Researcher: The target is a TonB C-terminal domain-containing protein from Bacteroidota, and the binder is an 83-residue minibinder.

Target sequence: MKTNFFVIAGMLFFSAFAKAQTHYDYRQDSLQFKMYTRLYIGEKLEVDSLTVKKIFCDFCSEKQMDVLQQEAMRQSMLERYNPKYRKPGEHRLALVVRFSKKDFKNLNEQNE

Starting binder: SKEYENEIIELAKKADKKIRLELVEFLKKSDFKNEFFTEKKLAILAFAAEIDPNGFLEVLKDIAKSLNEEQLKEIIEFLKKKV

Folding the sequences together gives this model.
Amino acid sequence: MKTNFFVIAGMLFFSAFAKAQTHYDYRQDSLQFKMYTRLYIGEKLEVDSLTVKKIFCDFCSEKQMDVLQQEAMRQSMLERYNPKYRKPGEHRLALVVRFSKKDFKNLNEQNE
Amino acid sequence: SKEYENEIIELAKKADKKIRLELVEFLKKSDFKNEFFTEKKLAILAFAAEIDPNGFLEVLKDIAKSLNEEQLKEIIEFLKKKV
């Protein structure tokens, strides 16, 4: 009398996901900040004014907020070349500004 | 790669309108786009290339900040052939 065993030892499949196609995504070391600005274009298609209406950060220092405001202004000025905004009037912009976590933390100048 | 970014700007200052538009077309055909260098940013660059050489440099500098060294070198080589 013979006994055949069908023991399929629980195999251990190690998921091969260890070699995962993970690719280094430099964005995982960055912060993103949403903000709203208003770009006012005059009759000669010049920038009459630019205001920062809102920056979304509830943890930022005063120095960090100043830097975000400067970047909001800079990126909004680039939009004067956006064909969509080549007409007189108020244009409402929604922006996302990105910084590396290291650079952003270093803005907390400690000793002034 | 701040030095590569600066070199791109210095070369681009020498570009006339034809060369600026050729650079826009080169970038359009490239695979350089990322979450910062978007189709919108390329359209802004193209419009500045048409109407304002200084504005073109501002937009190009912003784009270059988002590119890796290999991509920056390709832009440098492209511009060196033209200017």

Where do they meet?

Modeller: Mainly along the target's helix from Glu71 to Tyr81 and the following loop through Arg86, with Arg98 on a strand. All structures and outcomes here are computed, not measured. Each trial builds on the best design so far, called the reference.

Researcher: The binder's Ile44, in helix 3, rests against target Tyr81 and Asn82; its Glu70, in helix 5, makes no lasting contact. Would I44M with E70R help or hurt?

Modeller: Help, by prediction, so both mutations enter the reference. The binder shifts and Met44 also reaches target Leu78 and Glu79, while binder Ile51 leaves Tyr81. Methionine's longer reach may be responsible, but neither mutation is tested alone.

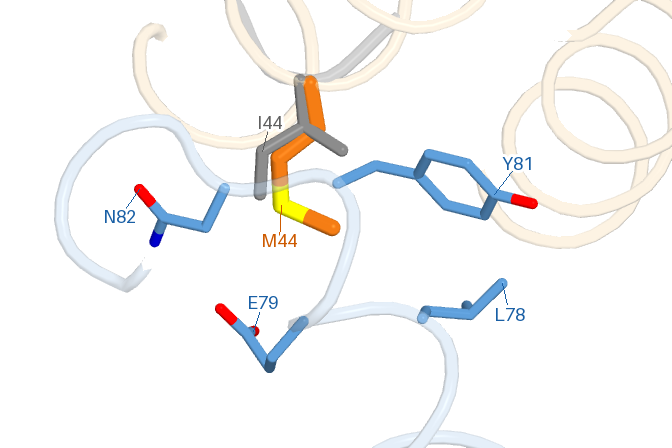
I44M beside target Leu78, Glu79, Tyr81 and Asn82, with the old binder overlaid on the new pose (old side chain gray, new orange, target blue). The close-ups each come from a single predicted structure, whose polar contacts are dashed; the text goes by what most predictions agree on, which may be fewer bonds.

Researcher: Binder Val59, in helix 4, grazes target Leu78 and Tyr81. Does V59Y favour binding or disfavour it?

Modeller: It strongly disfavours predicted binding. No reliable pose emerges, perhaps because the ring lacks room.

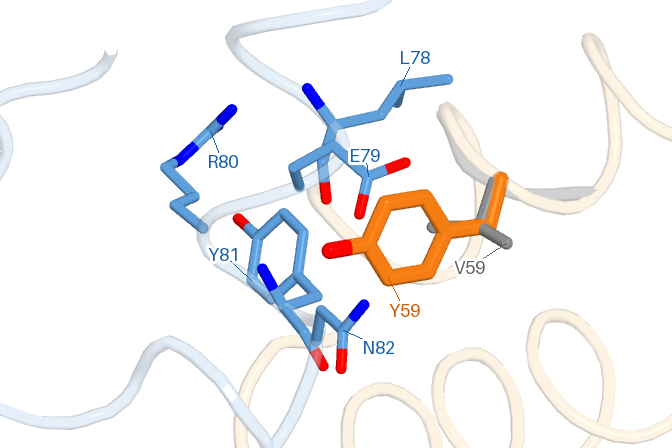
V59Y overlaid on the earlier pose, near target Leu78 and Tyr81.

Researcher: I'm considering ordering I9M with M44K. Binder Ile9, in helix 1, has no stable contact; Met44 touches target Leu78, Glu79, Tyr81 and Asn82. Better or worse?

Modeller: Far worse, as modelled. Met9 stays uninvolved, while Lys44, in a shifted pose, forms a salt bridge with Glu79 but loses Leu78. A charge probably substitutes poorly for hydrophobic packing, though I9M may contribute.

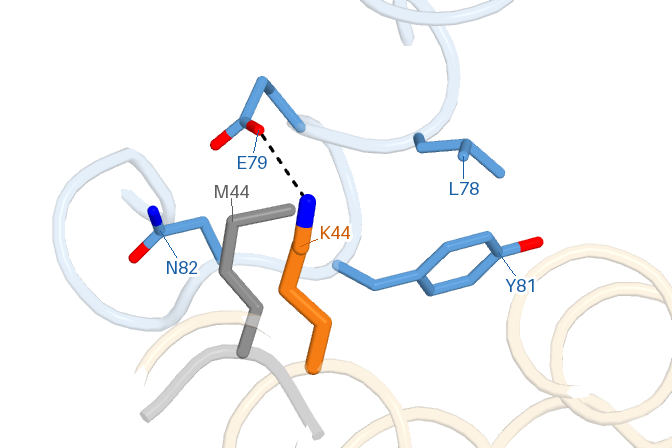
M44K with target Leu78, Glu79, Tyr81 and Asn82.

Researcher: Binder Lys40, in helix 3, forms a salt bridge with target Glu79. Does K40Y bring stronger binding?

Modeller: No, predicted binding weakens. The pose moves, and tyrosine lies against Glu79 and Asn82, hydrogen-bonding to both. These neutral contacts apparently fail to replace a charge pair.

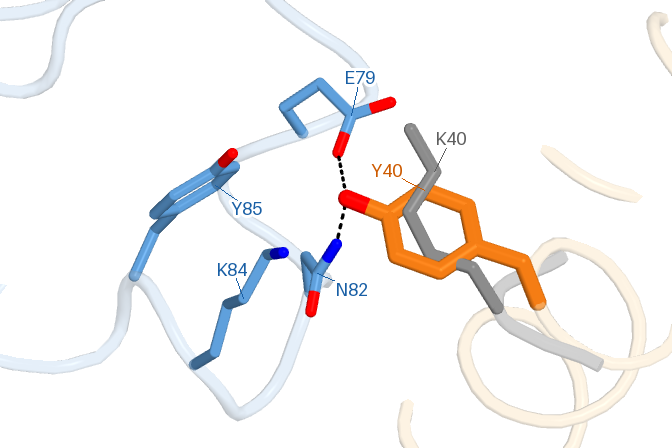
K40Y with target Glu79, Asn82 and Lys84.

Researcher: Binder Asp62, in helix 4, pairs with target Arg74, touches Leu78 and sits near the like-charged Glu71. Would D62S hurt the grip?

Modeller: Yes, the computed grip weakens greatly. Serine only brushes Leu78, and losing the salt bridge probably outweighs any relief from repulsion.

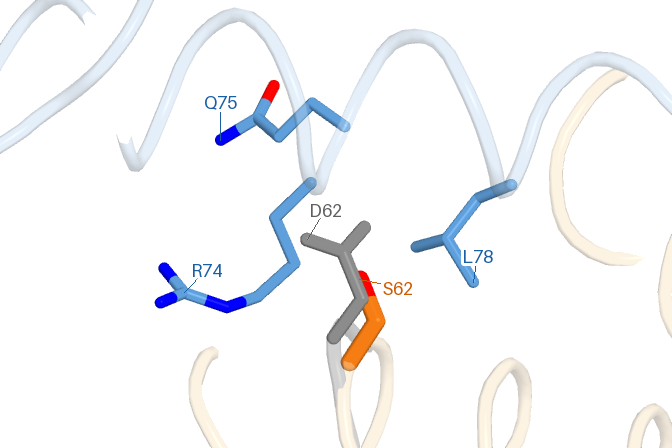
D62S with target Arg74, Gln75 and Leu78.

Researcher: Does D62T, replacing that same partner of Arg74, compromise binding?

Modeller: Yes, severely in the prediction. With the binder shifted, threonine touches Leu78 and hydrogen-bonds to Arg74, which suggests that the negative charge itself matters.

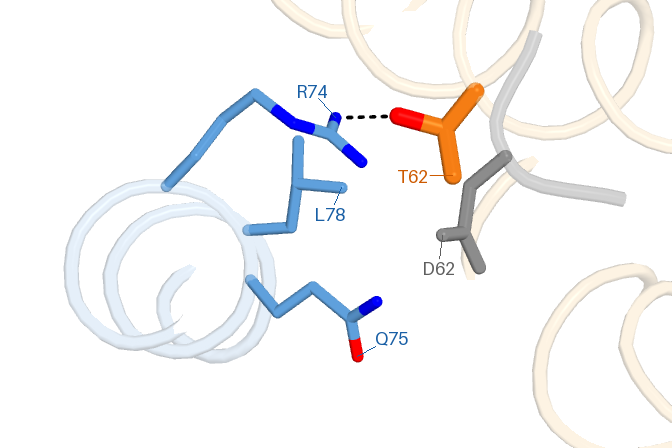
D62T with target Arg74, Gln75 and Leu78.

Researcher: Asn34, in a binder loop, has no consistent target contact. Would N34D help or hurt?

Modeller: Neither, really, as modelled. The pose shifts, but aspartate finds no partner either.

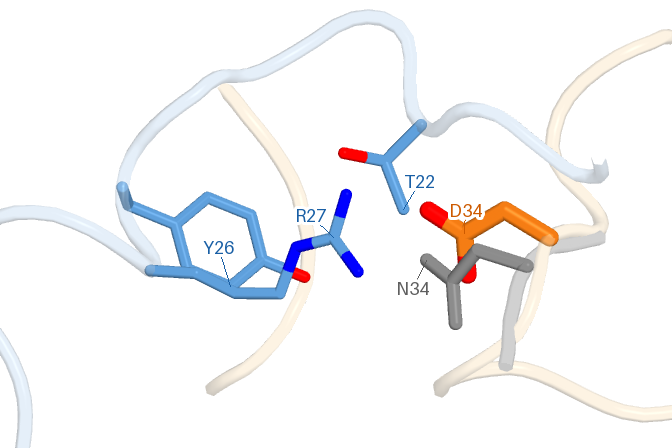
N34D with target Thr22, Tyr26 and Arg27.

Researcher: Binder Met44 spans target Leu78, Glu79, Tyr81 and Asn82. Does M44Y favour binding?

Modeller: It is predicted to disfavour it heavily. Tyrosine keeps all four neighbours and adds hydrogen bonds to Glu79 and Asn82, so the contacts don't explain the loss. The pose moves, perhaps to accommodate the rigid ring.

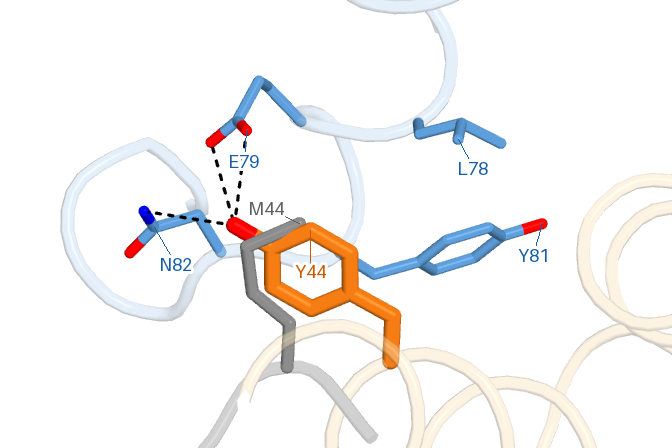
M44Y with target Leu78, Glu79, Tyr81 and Asn82.

Researcher: K40E reverses the binder charge that pairs with target Glu79. If I order it, should I expect better or worse binding?

Modeller: Better; predicted binding improves, and K40E joins the reference. Glu40 forms a salt bridge with target Lys84 and a hydrogen bond with Asn82, while binder Ala43 meets target Pro83. Engaging this loop seems to outweigh repulsion from Glu79.

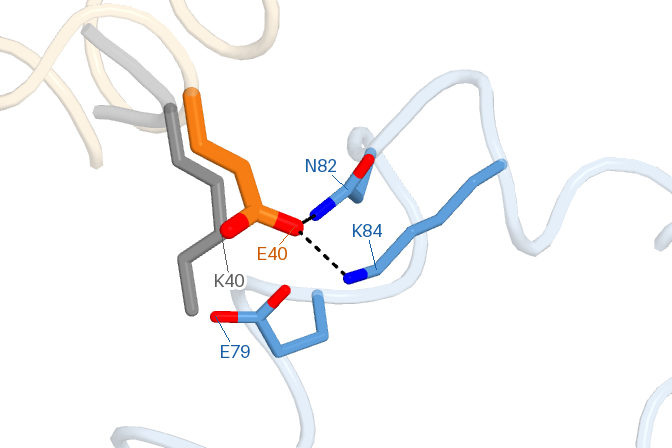
K40E with target Glu79, Asn82 and Lys84.

Researcher: Asp52, in a binder loop, lies against target Tyr81 and hydrogen-bonds to it; binder Val59 skims Leu78 and Tyr81. Does D52W with V59L strengthen binding?

Modeller: No, computed binding falls sharply, leaving no dependable pose. Two larger side chains may crowd Tyr81, but this trial cannot separate their effects.

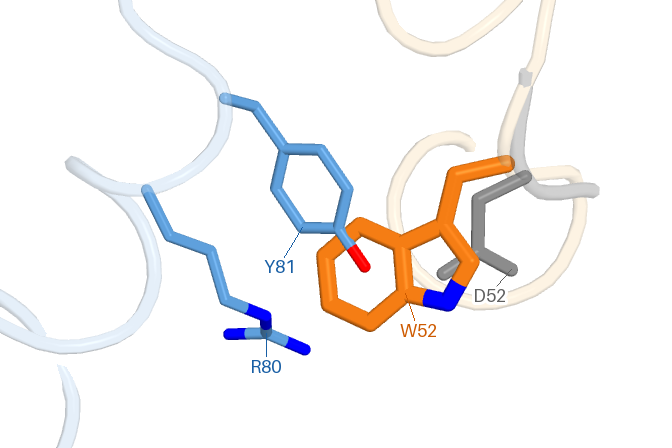
D52W overlaid on the earlier pose, beside target Arg80 and Tyr81.

Researcher: Binder Phe47, in helix 3, leans on target Tyr81 and Arg86. Would F47T hurt the grip?

Modeller: No, it is expected to improve it, and F47T is carried forward. Threonine keeps both contacts and hydrogen-bonds to Tyr81's backbone, while a shift brings binder Val59 against Tyr81. A small polar side chain may let the surfaces fit more closely.

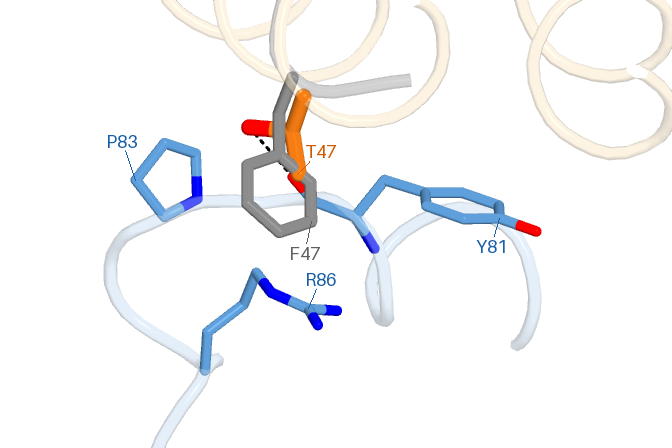
F47T with target Tyr81, Pro83 and Arg86.

Researcher: Glu35, in a binder loop, now grazes target Tyr26 and Gln32; binder Asp62 still holds Arg74 and Leu78. Does E35T with D62W compromise binding?

Modeller: Yes, modelled binding drops. Thr35 has no lasting contact, and Trp62 rests on target Gln75 and Leu78 without the Arg74 bridge. As the binder moves, its Phe36 leaves target Arg98, and its Asp52 replaces Glu58 as the partner of target Arg80. Losing Arg74 is a plausible cause, though neither mutation is isolated.

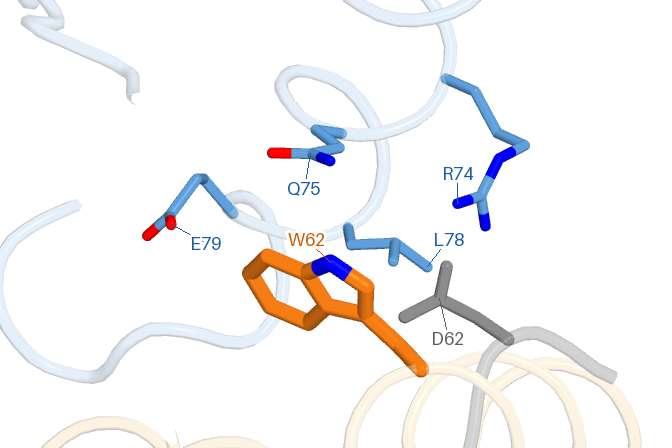
D62W with target Arg74, Gln75 and Leu78.

Researcher: Would D52W alone, replacing the binder aspartate that hydrogen-bonds to target Tyr81, help or hurt?

Modeller: Hurt badly, the prediction says. Tryptophan still touches Tyr81 but loses the hydrogen bond, and the shifted binder's Glu58 parts from target Arg80. This spot seems to need a small hydrogen-bond acceptor.

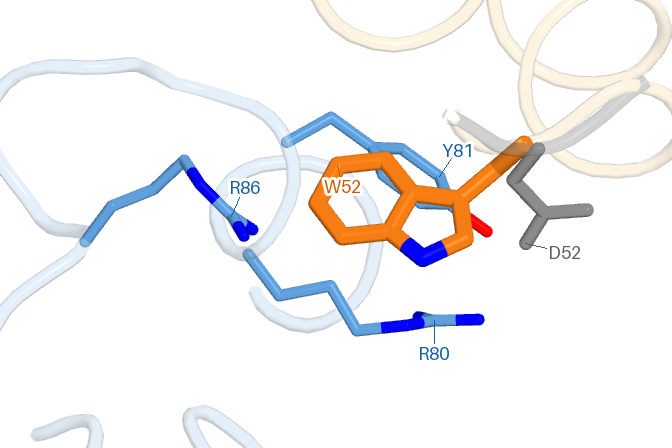
D52W near target Arg80, Tyr81 and Arg86, with the old binder overlaid on the new pose.

Researcher: Does M44Q favour or disfavour binding, given binder Met44's contacts with target Leu78, Glu79, Tyr81 and Asn82?

Modeller: It disfavours computed binding. Glutamine keeps Tyr81 and Asn82 and hydrogen-bonds to Glu79, but loses Leu78, and binder Val59 slides from Tyr81 to Leu78. Although similar to methionine in length, glutamine is probably too polar here.

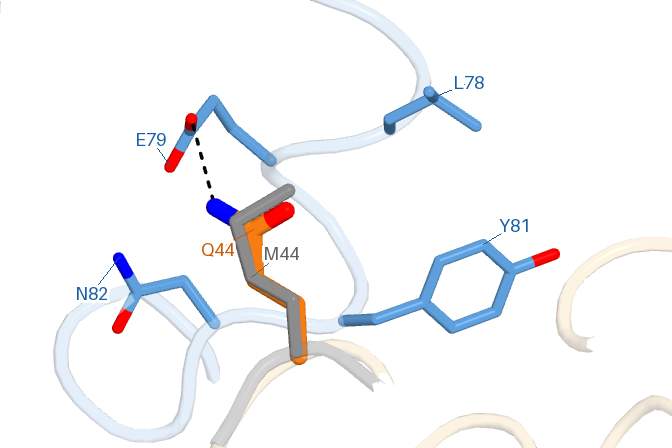
M44Q among target Leu78, Glu79, Tyr81 and Asn82, with the old binder overlaid on the new pose.

Researcher: Binder Glu58, in helix 4, forms a salt bridge with target Arg80. Would ordering E58R get me a better or worse binder?

Modeller: Neither; predicted binding is about the same, so the reference stands. Arg58 sits near the like-charged Arg80, while a shift pairs binder Glu35 with target Arg27. Either the old bridge matters little or the new one compensates.

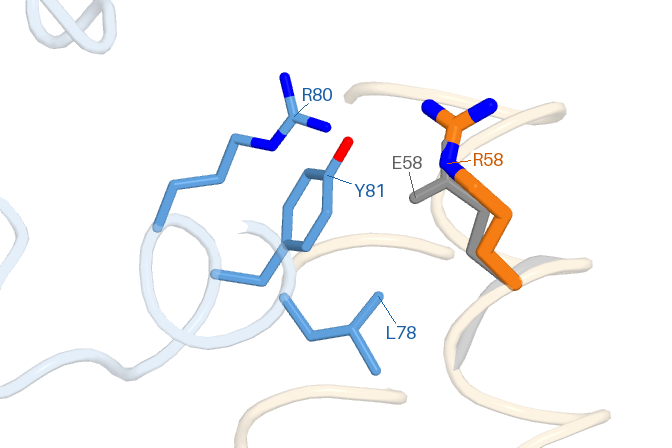
E58R near target Leu78, Arg80 and Tyr81, with the old binder overlaid on the new pose.

Researcher: Binder Glu35 brushes target Tyr26 and Gln32, and binder Val59 sits against Tyr81. Does E35Q with V59A give stronger binding?

Modeller: No, it weakens in the model. The pose shifts, leaving Gln35 just grazing Gln32 and Ala59 just grazing target Leu78. Lost packing against Tyr81 could explain this, though E35Q may share the blame.

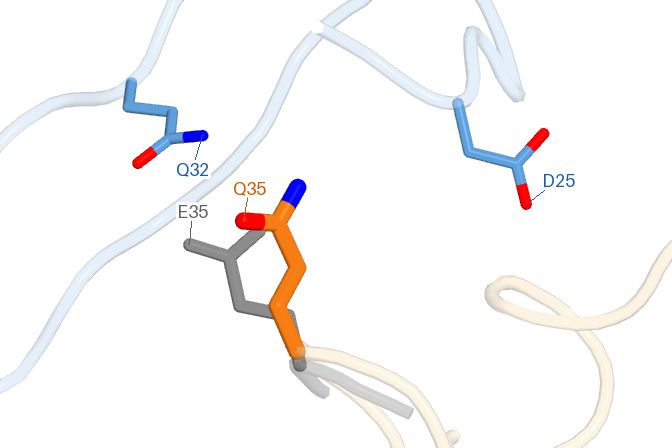
E35Q with target Asp25 and Gln32.

Researcher: Binder Ala48, in helix 3, also sits against target Tyr81. Would A48I hurt the grip?

Modeller: Yes, a large loss is predicted. Isoleucine still touches Tyr81, but the binder adopts a different pose, suggesting that the original leaves no room for a branched side chain.

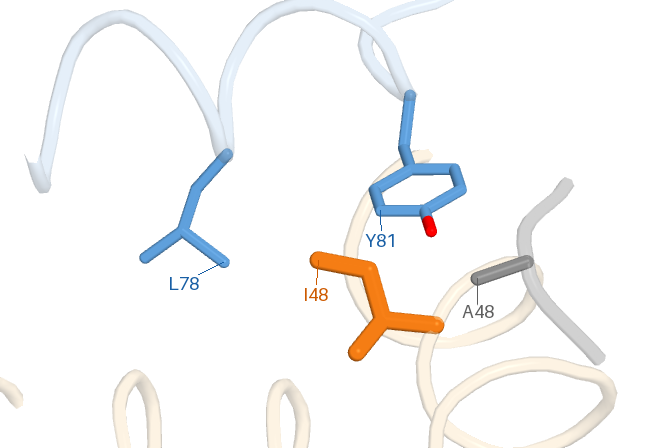
A48I with target Leu78 and Tyr81.

Researcher: Which design comes out best?

Modeller: The one carrying K40E, I44M, F47T and E70R. It is predicted to bind far better than the start, with a confidently modelled interface.

Final binder: SKEYENEIIELAKKADKKIRLELVEFLKKSDFKNEFFTEEKLAMLATAAEIDPNGFLEVLKDIAKSLNERQLKEIIEFLKKKV

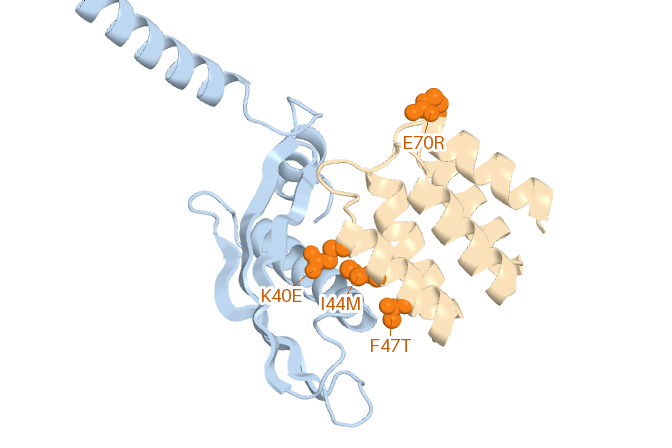
The final complex, with the target pale blue, the binder pale orange and side chains that differ from the start as orange spheres.

Researcher: What does this target want from a binder?

Modeller: The predictions favour a close fit around target Tyr81. On the binder, that means flexible, hydrophobic Met44, which also reaches target Leu78; small Ala48; modestly sized Val59; and hydrogen bonds from Thr47 and Asp52. On either side they favour acidic residues, with binder Asp62 facing target Arg74 and binder Glu40 facing target Lys84. Binder positions 34 and 58 tolerate the one change tried at each.

They disfavour extra bulk at binder positions 48, 52 and 59, polar or aromatic replacements at 44, and loss of the negative charge at 62. Added hydrogen bonds do not appear to make up for a poor fit or a missing charge pair at these positions.